The target is a type II toxin-antitoxin system RelE/ParE family toxin from bacteria.

Target sequence: MKPLRFVGSSLDDLRSMPATVRHALGIELMTVQYGGEPRDFKPMKAVGADAYEIRYRDIHGAFRVIYVARLADAVYVLHAFQKKTQKTPKSDIDLAARRYKSIGE

Starting nanobody, numbered sequentially along the chain: QVKLEESGGGLVQAGRSLRLSCAASEHLDDPYAMGWFRQAPGKERESVAVIIDLFGLTSYADSVKGRFTISRDNAKKTLYLQMNSLKPEDTAVYYCAARDIEASGYDSWGQGTQVTVSS

A model of the two together, with the target as the first chain:
Amino acid sequence: MKPLRFVGSSLDDLRSMPATVRHALGIELMTVQYGGEPRDFKPMKAVGADAYEIRYRDIHGAFRVIYVARLADAVYVLHAFQKKTQKTPKSDIDLAARRYKSIGE
Amino acid sequence: QVKLEESGGGLVQAGRSLRLSCAASEHLDDPYAMGWFRQAPGKERESVAVIIDLFGLTSYADSVKGRFTISRDNAKKTLYLQMNSLKPEDTAVYYCAARDIEASGYDSWGQGTQVTVSS
């Protein structure tokens, strides 16, 4: 099972979410750590190669986690946020893309 | 410097239960994960149970699922391992460990407590 690594403020952003949301996202992240696929996810090509977005929704709203799992040493959590619109905002995509580049350096 | 101290080990008959405790000798910063590990003679140390407070998640080795329960008392900052239906195969030195958020692995370890399960 690969460890998680949190890039930038992604850990603090997760900490700010409701406990039920953190629990649900944690289940999906643990699935990824074992080499499985989340229940609802999509590729995030604008972020980088092999970047993906976990999608989750409940009574608190729609939540997203952008991650990279292909690296051998860890699953990298690039960005966690609550989505306010139908599409992921460009600012969230750009932040995740900057953090994606930082894990290669 | 933080030290972890395990207690509650001993000799017990198969089928019986033990409860291990892990206390910090000094204040711990909010760790990302805490866990119990064990090492039998001549074997590699293995993960037994892990708790991740951020997600309210626990994870168990397949060999202990349904028998062992990890828990944490937030007020006391104490980690527990309830070990039910013990088997001779559970005989090992049990270690408590903590992982800080910025660590690449578990960077705080206890000295270990011996658990011996007789048939």
């Amino acid at each position: 099972m690969k460890p998680l690594r949190f890039v930038g403020s992604s850990l603090d952003d997760l900490r700010s979410m409701p406990a039920t949301v953190r629990h649900a996202l944690g289940i999906e992240l643990m699935t990824v750590q074992y080499g499985g696929e989340p229940r609802d996810f999509k590729p995030m090509k604008a972020v980088g190669a092999d970047a993906y977005e976990i999608r989750y929704r409940d009574i608190h709203g729609a939540f997203r986690v952008i991650y990279v799992a292909r690296l051998a040493d860890a699953v990298y959590v690039l960005h966690a946020f609550q989505k306010k619109t139908q599409k992921t905002p460009k600012s969230d995509i750009d932040l995740a893309a900057r953090r994606y580049k930082s894990i290669g350096e | 410097q933080v030290k972890l101290e395990e207690s509650g080990g001993g000799l017990v008959q198969a089928g019986r239960s033990l409860r291990l405790s892990c206390a910090a000798s000094e204040h711990l910063d909010d760790p990302y994960a805490m866990g119990w590990f064990r090492q039998a003679p001549g074997k590699e140390r293995e993960s037994v149970a892990v708790i991740i407070d951020l997600f309210g998640l626990t994870s168990y080795a397949d060999s202990v699922k349904g028998r062992f329960t990890i828990s944490r008392d937030n007020a006391k900052k104490t980690l527990y391992l309830q070990m039910n239906s013990l088997k001779p195969e559970d005989t090992a030195v049990y270690y408590c460990a903590a992982r800080d958020i910025e660590a690449s692995g578990y960077d705080s370890w206890g000295q270990g407590t011996q658990v011996t399960v007789s048939s």

All structures and changes in binding here are computed, not measured.

## Round 1: CDR2 and CDR3

Assuming the binder acquires F55I+G56R+R99M, the predicted complex will be far less stable. In the parent, F55 in CDR2 lies against target L4, L14, R22, G26 and L29, and the backbones of F55 and G56 hydrogen-bond to target H23. R99 in CDR3 bonds to the backbone of target L4, though near the like charge of target R5. The variant has no reliable placement, and the blame cannot be divided.

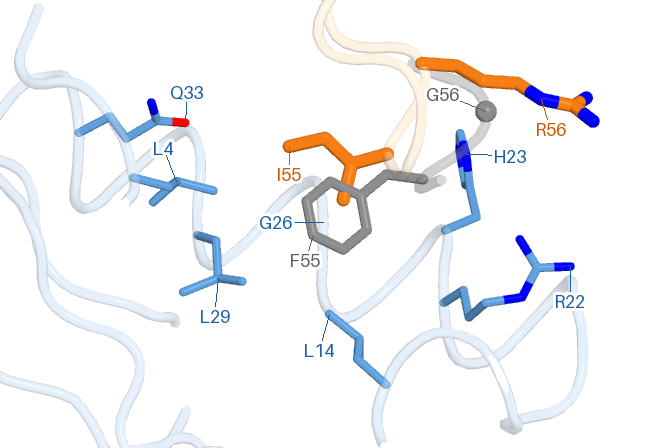
F55I and G56R near target L4, L14, R22 and H23, with old side chains gray, new ones orange and the target blue. Here and below, any dashes link polar atoms that lie close in one sampled model; the discussion ignores those that don't recur across predictions.

## Round 2: Positions 57 and 99

L57Q+R99F — predicted call: far worse. L57 in CDR2 covers G26, I27 and M30 on a target helix, a greasy surface that probably suits glutamine poorly. But R99 is replaced too, so either change could explain why the model finds no convincing complex.

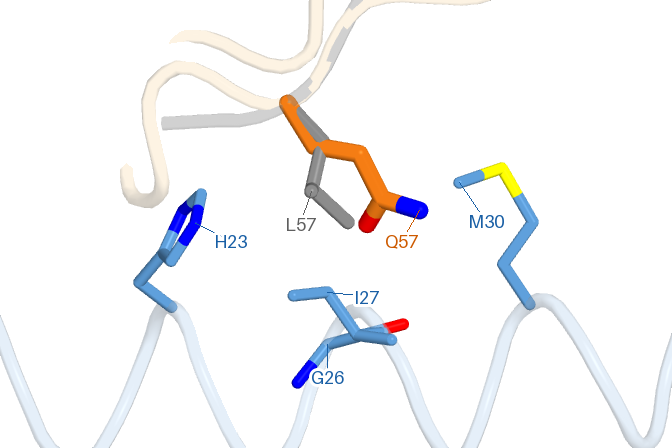
L57Q laid onto the parent's pose, beside target H23, G26, I27 and M30.

## Round 3: Position 105

Following G105S, the binder is predicted to bind more strongly. Neither side chain keeps a contact with the target, so the effect looks indirect: serine may restrict CDR3 where glycine leaves it flexible. Binder E102 now meets target F6 and hydrogen-bonds to its backbone, L57 reaches target H23, and I101 leaves target F6 and L11. This becomes the parent.

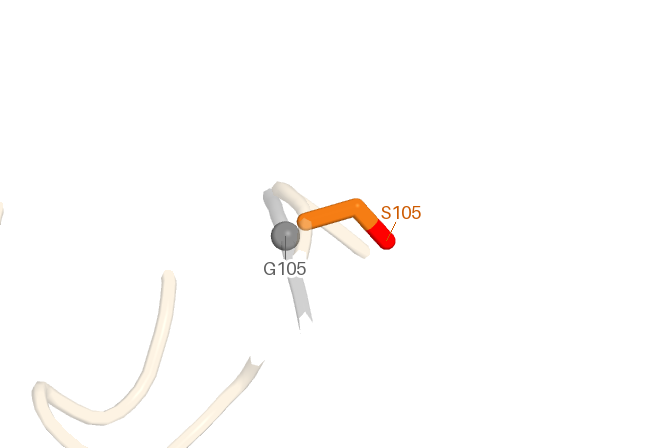
G105S, with the old binder laid onto the new pose and no target residue close enough to draw.

## Round 4: Position 54

With L54Q, the modelled complex is far less stable. The parent's leucine, in CDR2, rests against target R15 while its backbone bonds to target R22. Glutamine could in principle keep that bond, yet no dependable pose emerges, suggesting that the nonpolar side chain matters.

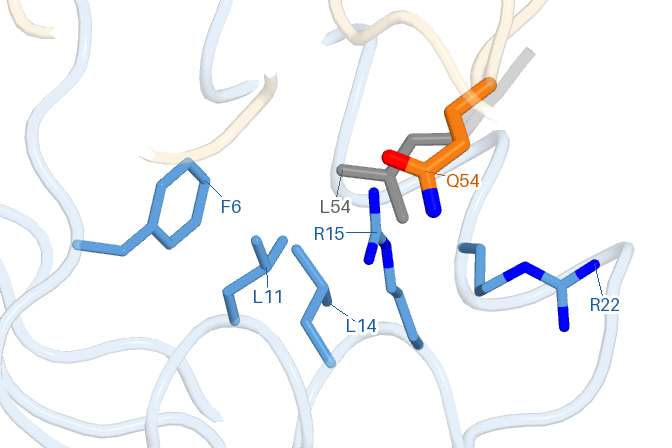
L54Q among target F6, L11, L14, R15 and R22.

## Round 5: Position 102

E102M — computed call: far worse. E102 lies along R5 and F6 of a target strand and hydrogen-bonds to the F6 backbone. Methionine offers similar length without the carboxylate, and the model cannot place the variant with confidence. I read the polar tip as important here.

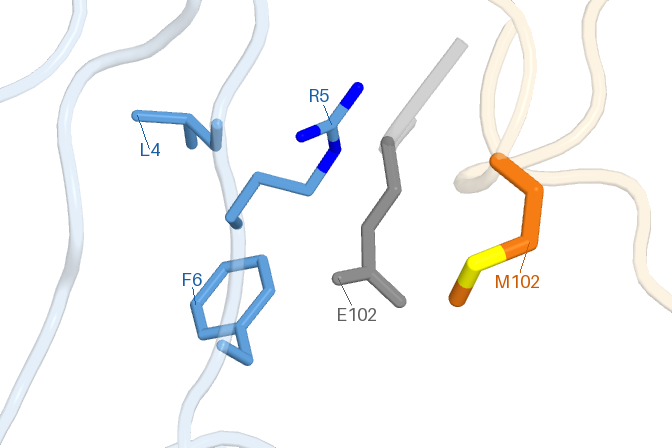
E102M laid onto the parent's pose, beside target L4, R5 and F6.

## Round 6: Position 54 again

Following L54G, the binder is expected to bind far more weakly. Glycine removes the side chain that meets target R15, and the binding pose becomes uncertain. Taken with glutamine, this suggests the site wants both bulk and hydrophobicity.

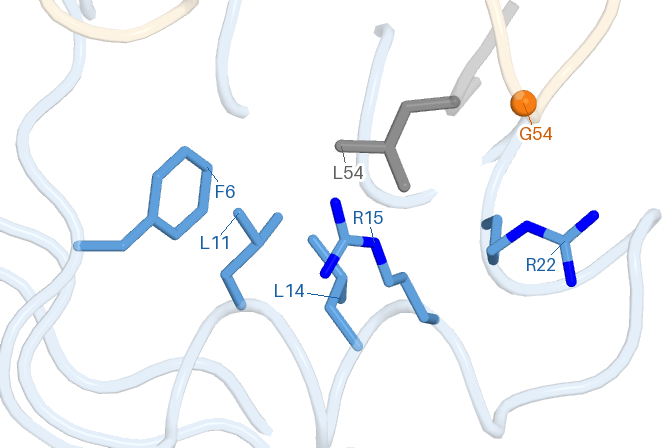
L54G laid onto the parent's pose, near target L11, L14, R15 and R22.

## Round 7: Position 55

Assuming the binder acquires F55Y, the predicted complex will be far less stable. The parent's ring sits among target L4, L14 and G26. Tyrosine adds only a hydroxyl, yet no trustworthy pose remains. Presumably this nonpolar pocket lacks either room or a partner for it.

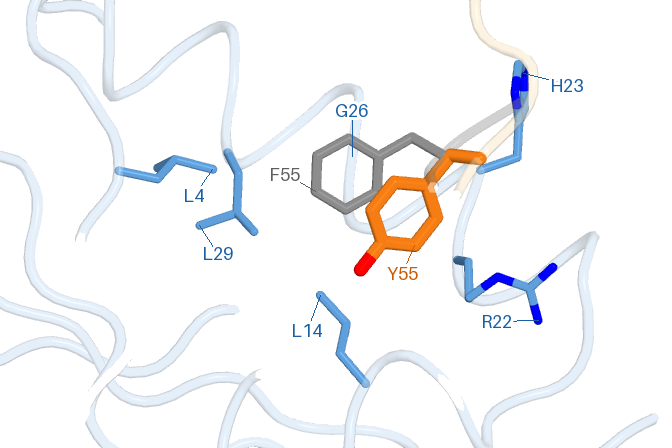
F55Y laid onto the parent's pose, among target L4, L14, G26 and L29.

## Round 8: Positions 55, 56 and 102

F55I+G56I+E102V — predicted call: far worse. This removes the ring from the pocket at target L4 and L14, puts a branched residue where glycine bonds to target H23, and takes away the glutamate's bond to target F6. Any of these could be why the variant has no well-defined placement.

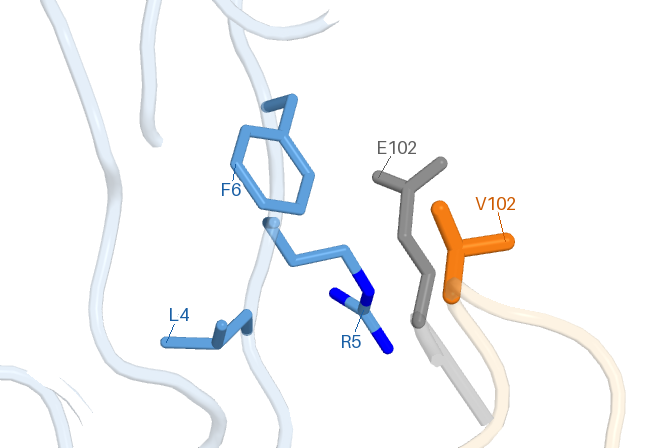
E102V laid onto the parent's pose, next to target L4, R5 and F6.

## Round 9: Positions 31 and 103

Following P31A+A103V, the binder is predicted to bind far more strongly. Before and after, position 31 in CDR1 only grazes target L11 and R15, and position 103 in CDR3 only brushes target P3.

The differences lie nearby. Binder D29 gains a salt bridge to target R15, while L54 loses its contact there. I101 forms a backbone-to-backbone hydrogen bond with target L4 and returns to target F6. Removing proline may let CDR1 settle, and valine may favor an extended CDR3, but neither is tested alone. Both are carried forward.

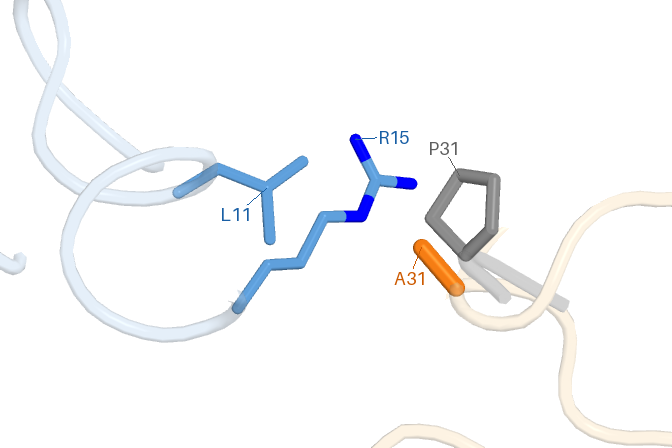
P31A beside target L11 and R15.

## Round 10: Positions 53, 100 and 104

With D53E+D100N+S104R, the modelled complex is more stable. Positions 53 and 100 make no lasting target contact in either form. R104 keeps the serine's contact with target P3, and its longer side chain adds a hydrogen bond to the backbone of target A72, in a loop. That is the visible gain, though the other replacements may contribute. All three enter the parent.

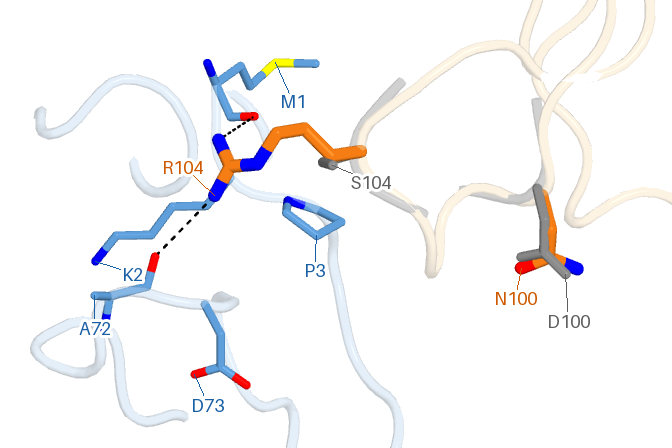
S104R and D100N near target M1, K2, P3, A72 and D73.

## Round 11: Positions 30, 57 and 102

D30W+L57I+E102M — computed call: far worse. In CDR1, tryptophan trades the aspartate's salt bridge with target R15 for a glancing touch. I57 keeps target G26 and I27 but loses H23. M102 gives up target F6 and hardly reaches R5. A new contact between binder I52 and target M30 does not compensate. E102M was already damaging alone, so the cost of the other two is unclear.

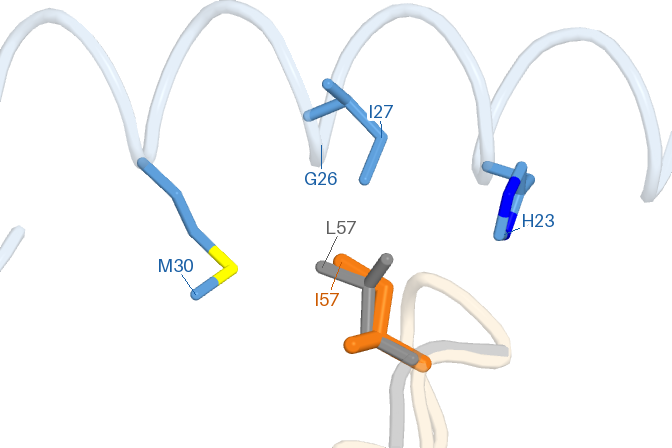
L57I beside target H23, G26, I27 and M30.

## Round 12: Position 101

Following I101S, the binder is expected to bind far more weakly. Isoleucine leans on target F6 and pairs its backbone with target L4. Serine does neither, and neighboring E102 loses its hydrogen bond to target F6. Binder F55 and L57 pick up target R22 and M30, respectively, without making up the loss. The branched hydrophobic side chain probably holds CDR3 in register with the strand.

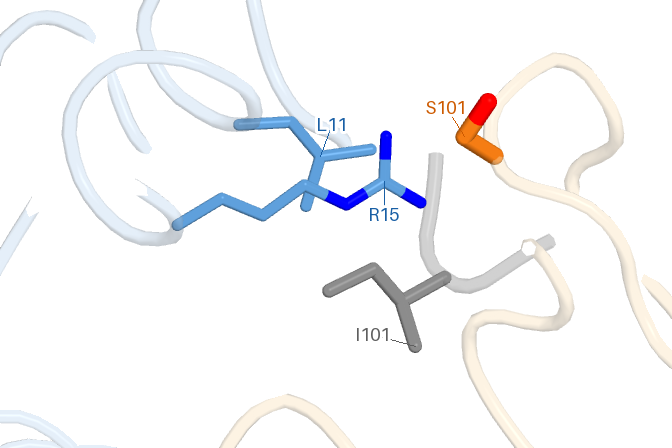
I101S, with the old binder laid onto the new pose, near target L11 and R15.

## Round 13: Position 55 again

Assuming the binder acquires F55L, the predicted complex will be far less stable. Phenylalanine spans target L4, L14, G26 and L29, with its backbone bonded to H23. Leucine retains only G26. Hydrophobicity alone seems insufficient: with tyrosine also disfavored, the pocket appears to select the size and nonpolar edge of a phenyl ring.

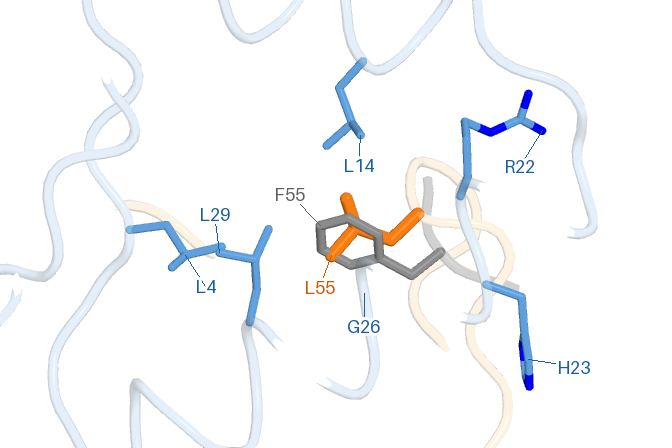
F55L among target L4, L14, H23, G26 and L29.

## Round 14: Position 57

L57F — predicted call: about the same. Leucine touches target H23, G26 and I27, whereas phenylalanine shifts along the helix to I27 and M30, and binder F55 loses target L29. The exchange looks even, suggesting this patch accepts more than one hydrophobic shape. The parent keeps leucine.

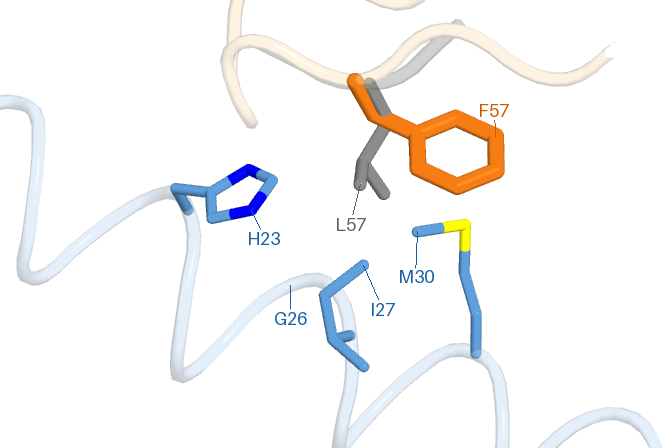
L57F against the helix carrying target H23, G26, I27 and M30.

## Round 15: All three CDRs

Following D29G+G56A+R104Y, the binder is predicted to bind more weakly. G29 forfeits the salt bridge to target R15. Y104 lies against target M1 and P3 but lacks arginine's bond to A72. A56 keeps its backbone bond to target H23 and adds contact with A19, while binder F55 gains a backbone-to-backbone bond with H23 and L57 slips off target G26. The lost polar interactions plausibly outweigh these gains, but no replacement is isolated.

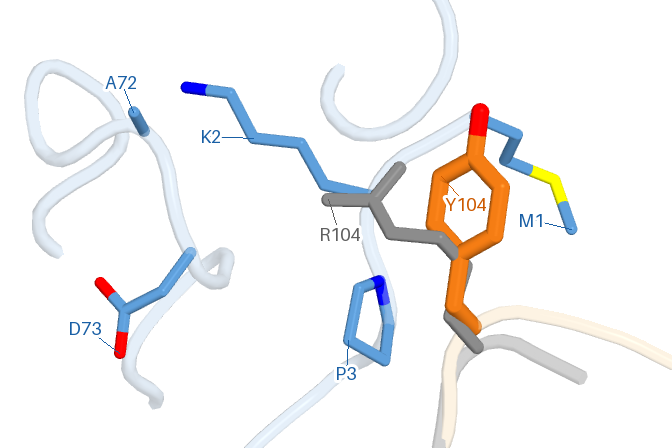
R104Y near target M1, P3, A72 and D73.

## Round 16: Position 99

With R99S, the modelled complex is far less stable. In this parent R99 only skims target M1, and serine has no steady contact, so the direct loss hardly explains the result. Elsewhere, binder F55 loses target L29, E102 loses target R5, and R104 loses its bond to target A72. Arginine may support the shape of CDR3, which would also fit the poor predictions for variants carrying methionine or phenylalanine here.

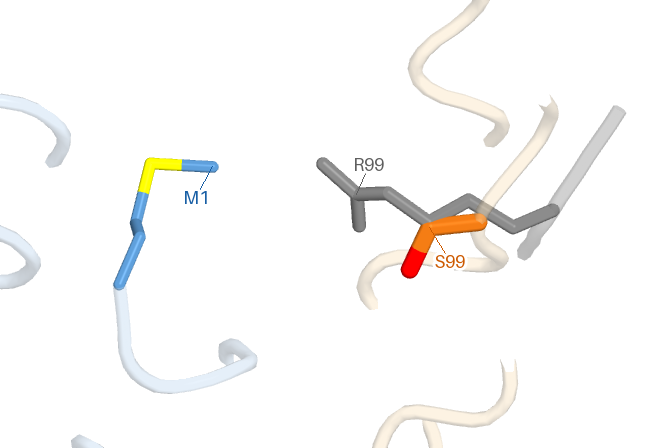
R99S near target M1.

## What the target wants

The best design is the one from round 10, carrying P31A+D53E+D100N+A103V+S104R+G105S. It has a confidently modelled interface and is predicted to bind far more strongly than the start.

Final sequence: QVKLEESGGGLVQAGRSLRLSCAASEHLDDAYAMGWFRQAPGKERESVAVIIELFGLTSYADSVKGRFTISRDNAKKTLYLQMNSLKPEDTAVYYCAARNIEVRSYDSWGQGTQVTVSS

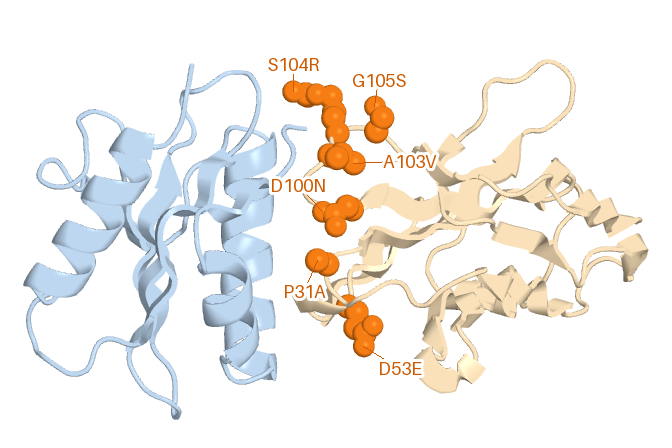
The final complex, with the target pale blue, the binder pale orange and side chains that differ from the start as orange spheres.

The predictions favor a hydrophobic CDR2 against the target's helices. Binder position 55 wants phenylalanine, filling the pocket at target L4, L14, G26 and L29. Position 54 wants leucine against target L11 and R15, and position 57 accepts leucine or phenylalanine over target I27. Glycine at 56 bonds to target H23 through its backbone, though alternatives were never tested alone.

Along the target's L4 to F6 strand, the predictions favor a branched hydrophobe at binder 101 and glutamate at 102, with arginine retained at 99. At the edges, they favor designs with aspartates at 29 and 30 facing target R15 and arginine at 104 reaching target A72. Serine at 105, and A31 together with V103, appear to help by shaping the loops.

They disfavor a hydroxylated or smaller side chain at 55, a polar or absent one at 54, serine at 99 or 101, and methionine at 102. A residue with little target contact can still matter greatly, so a replacement is best judged by what happens across the whole interface.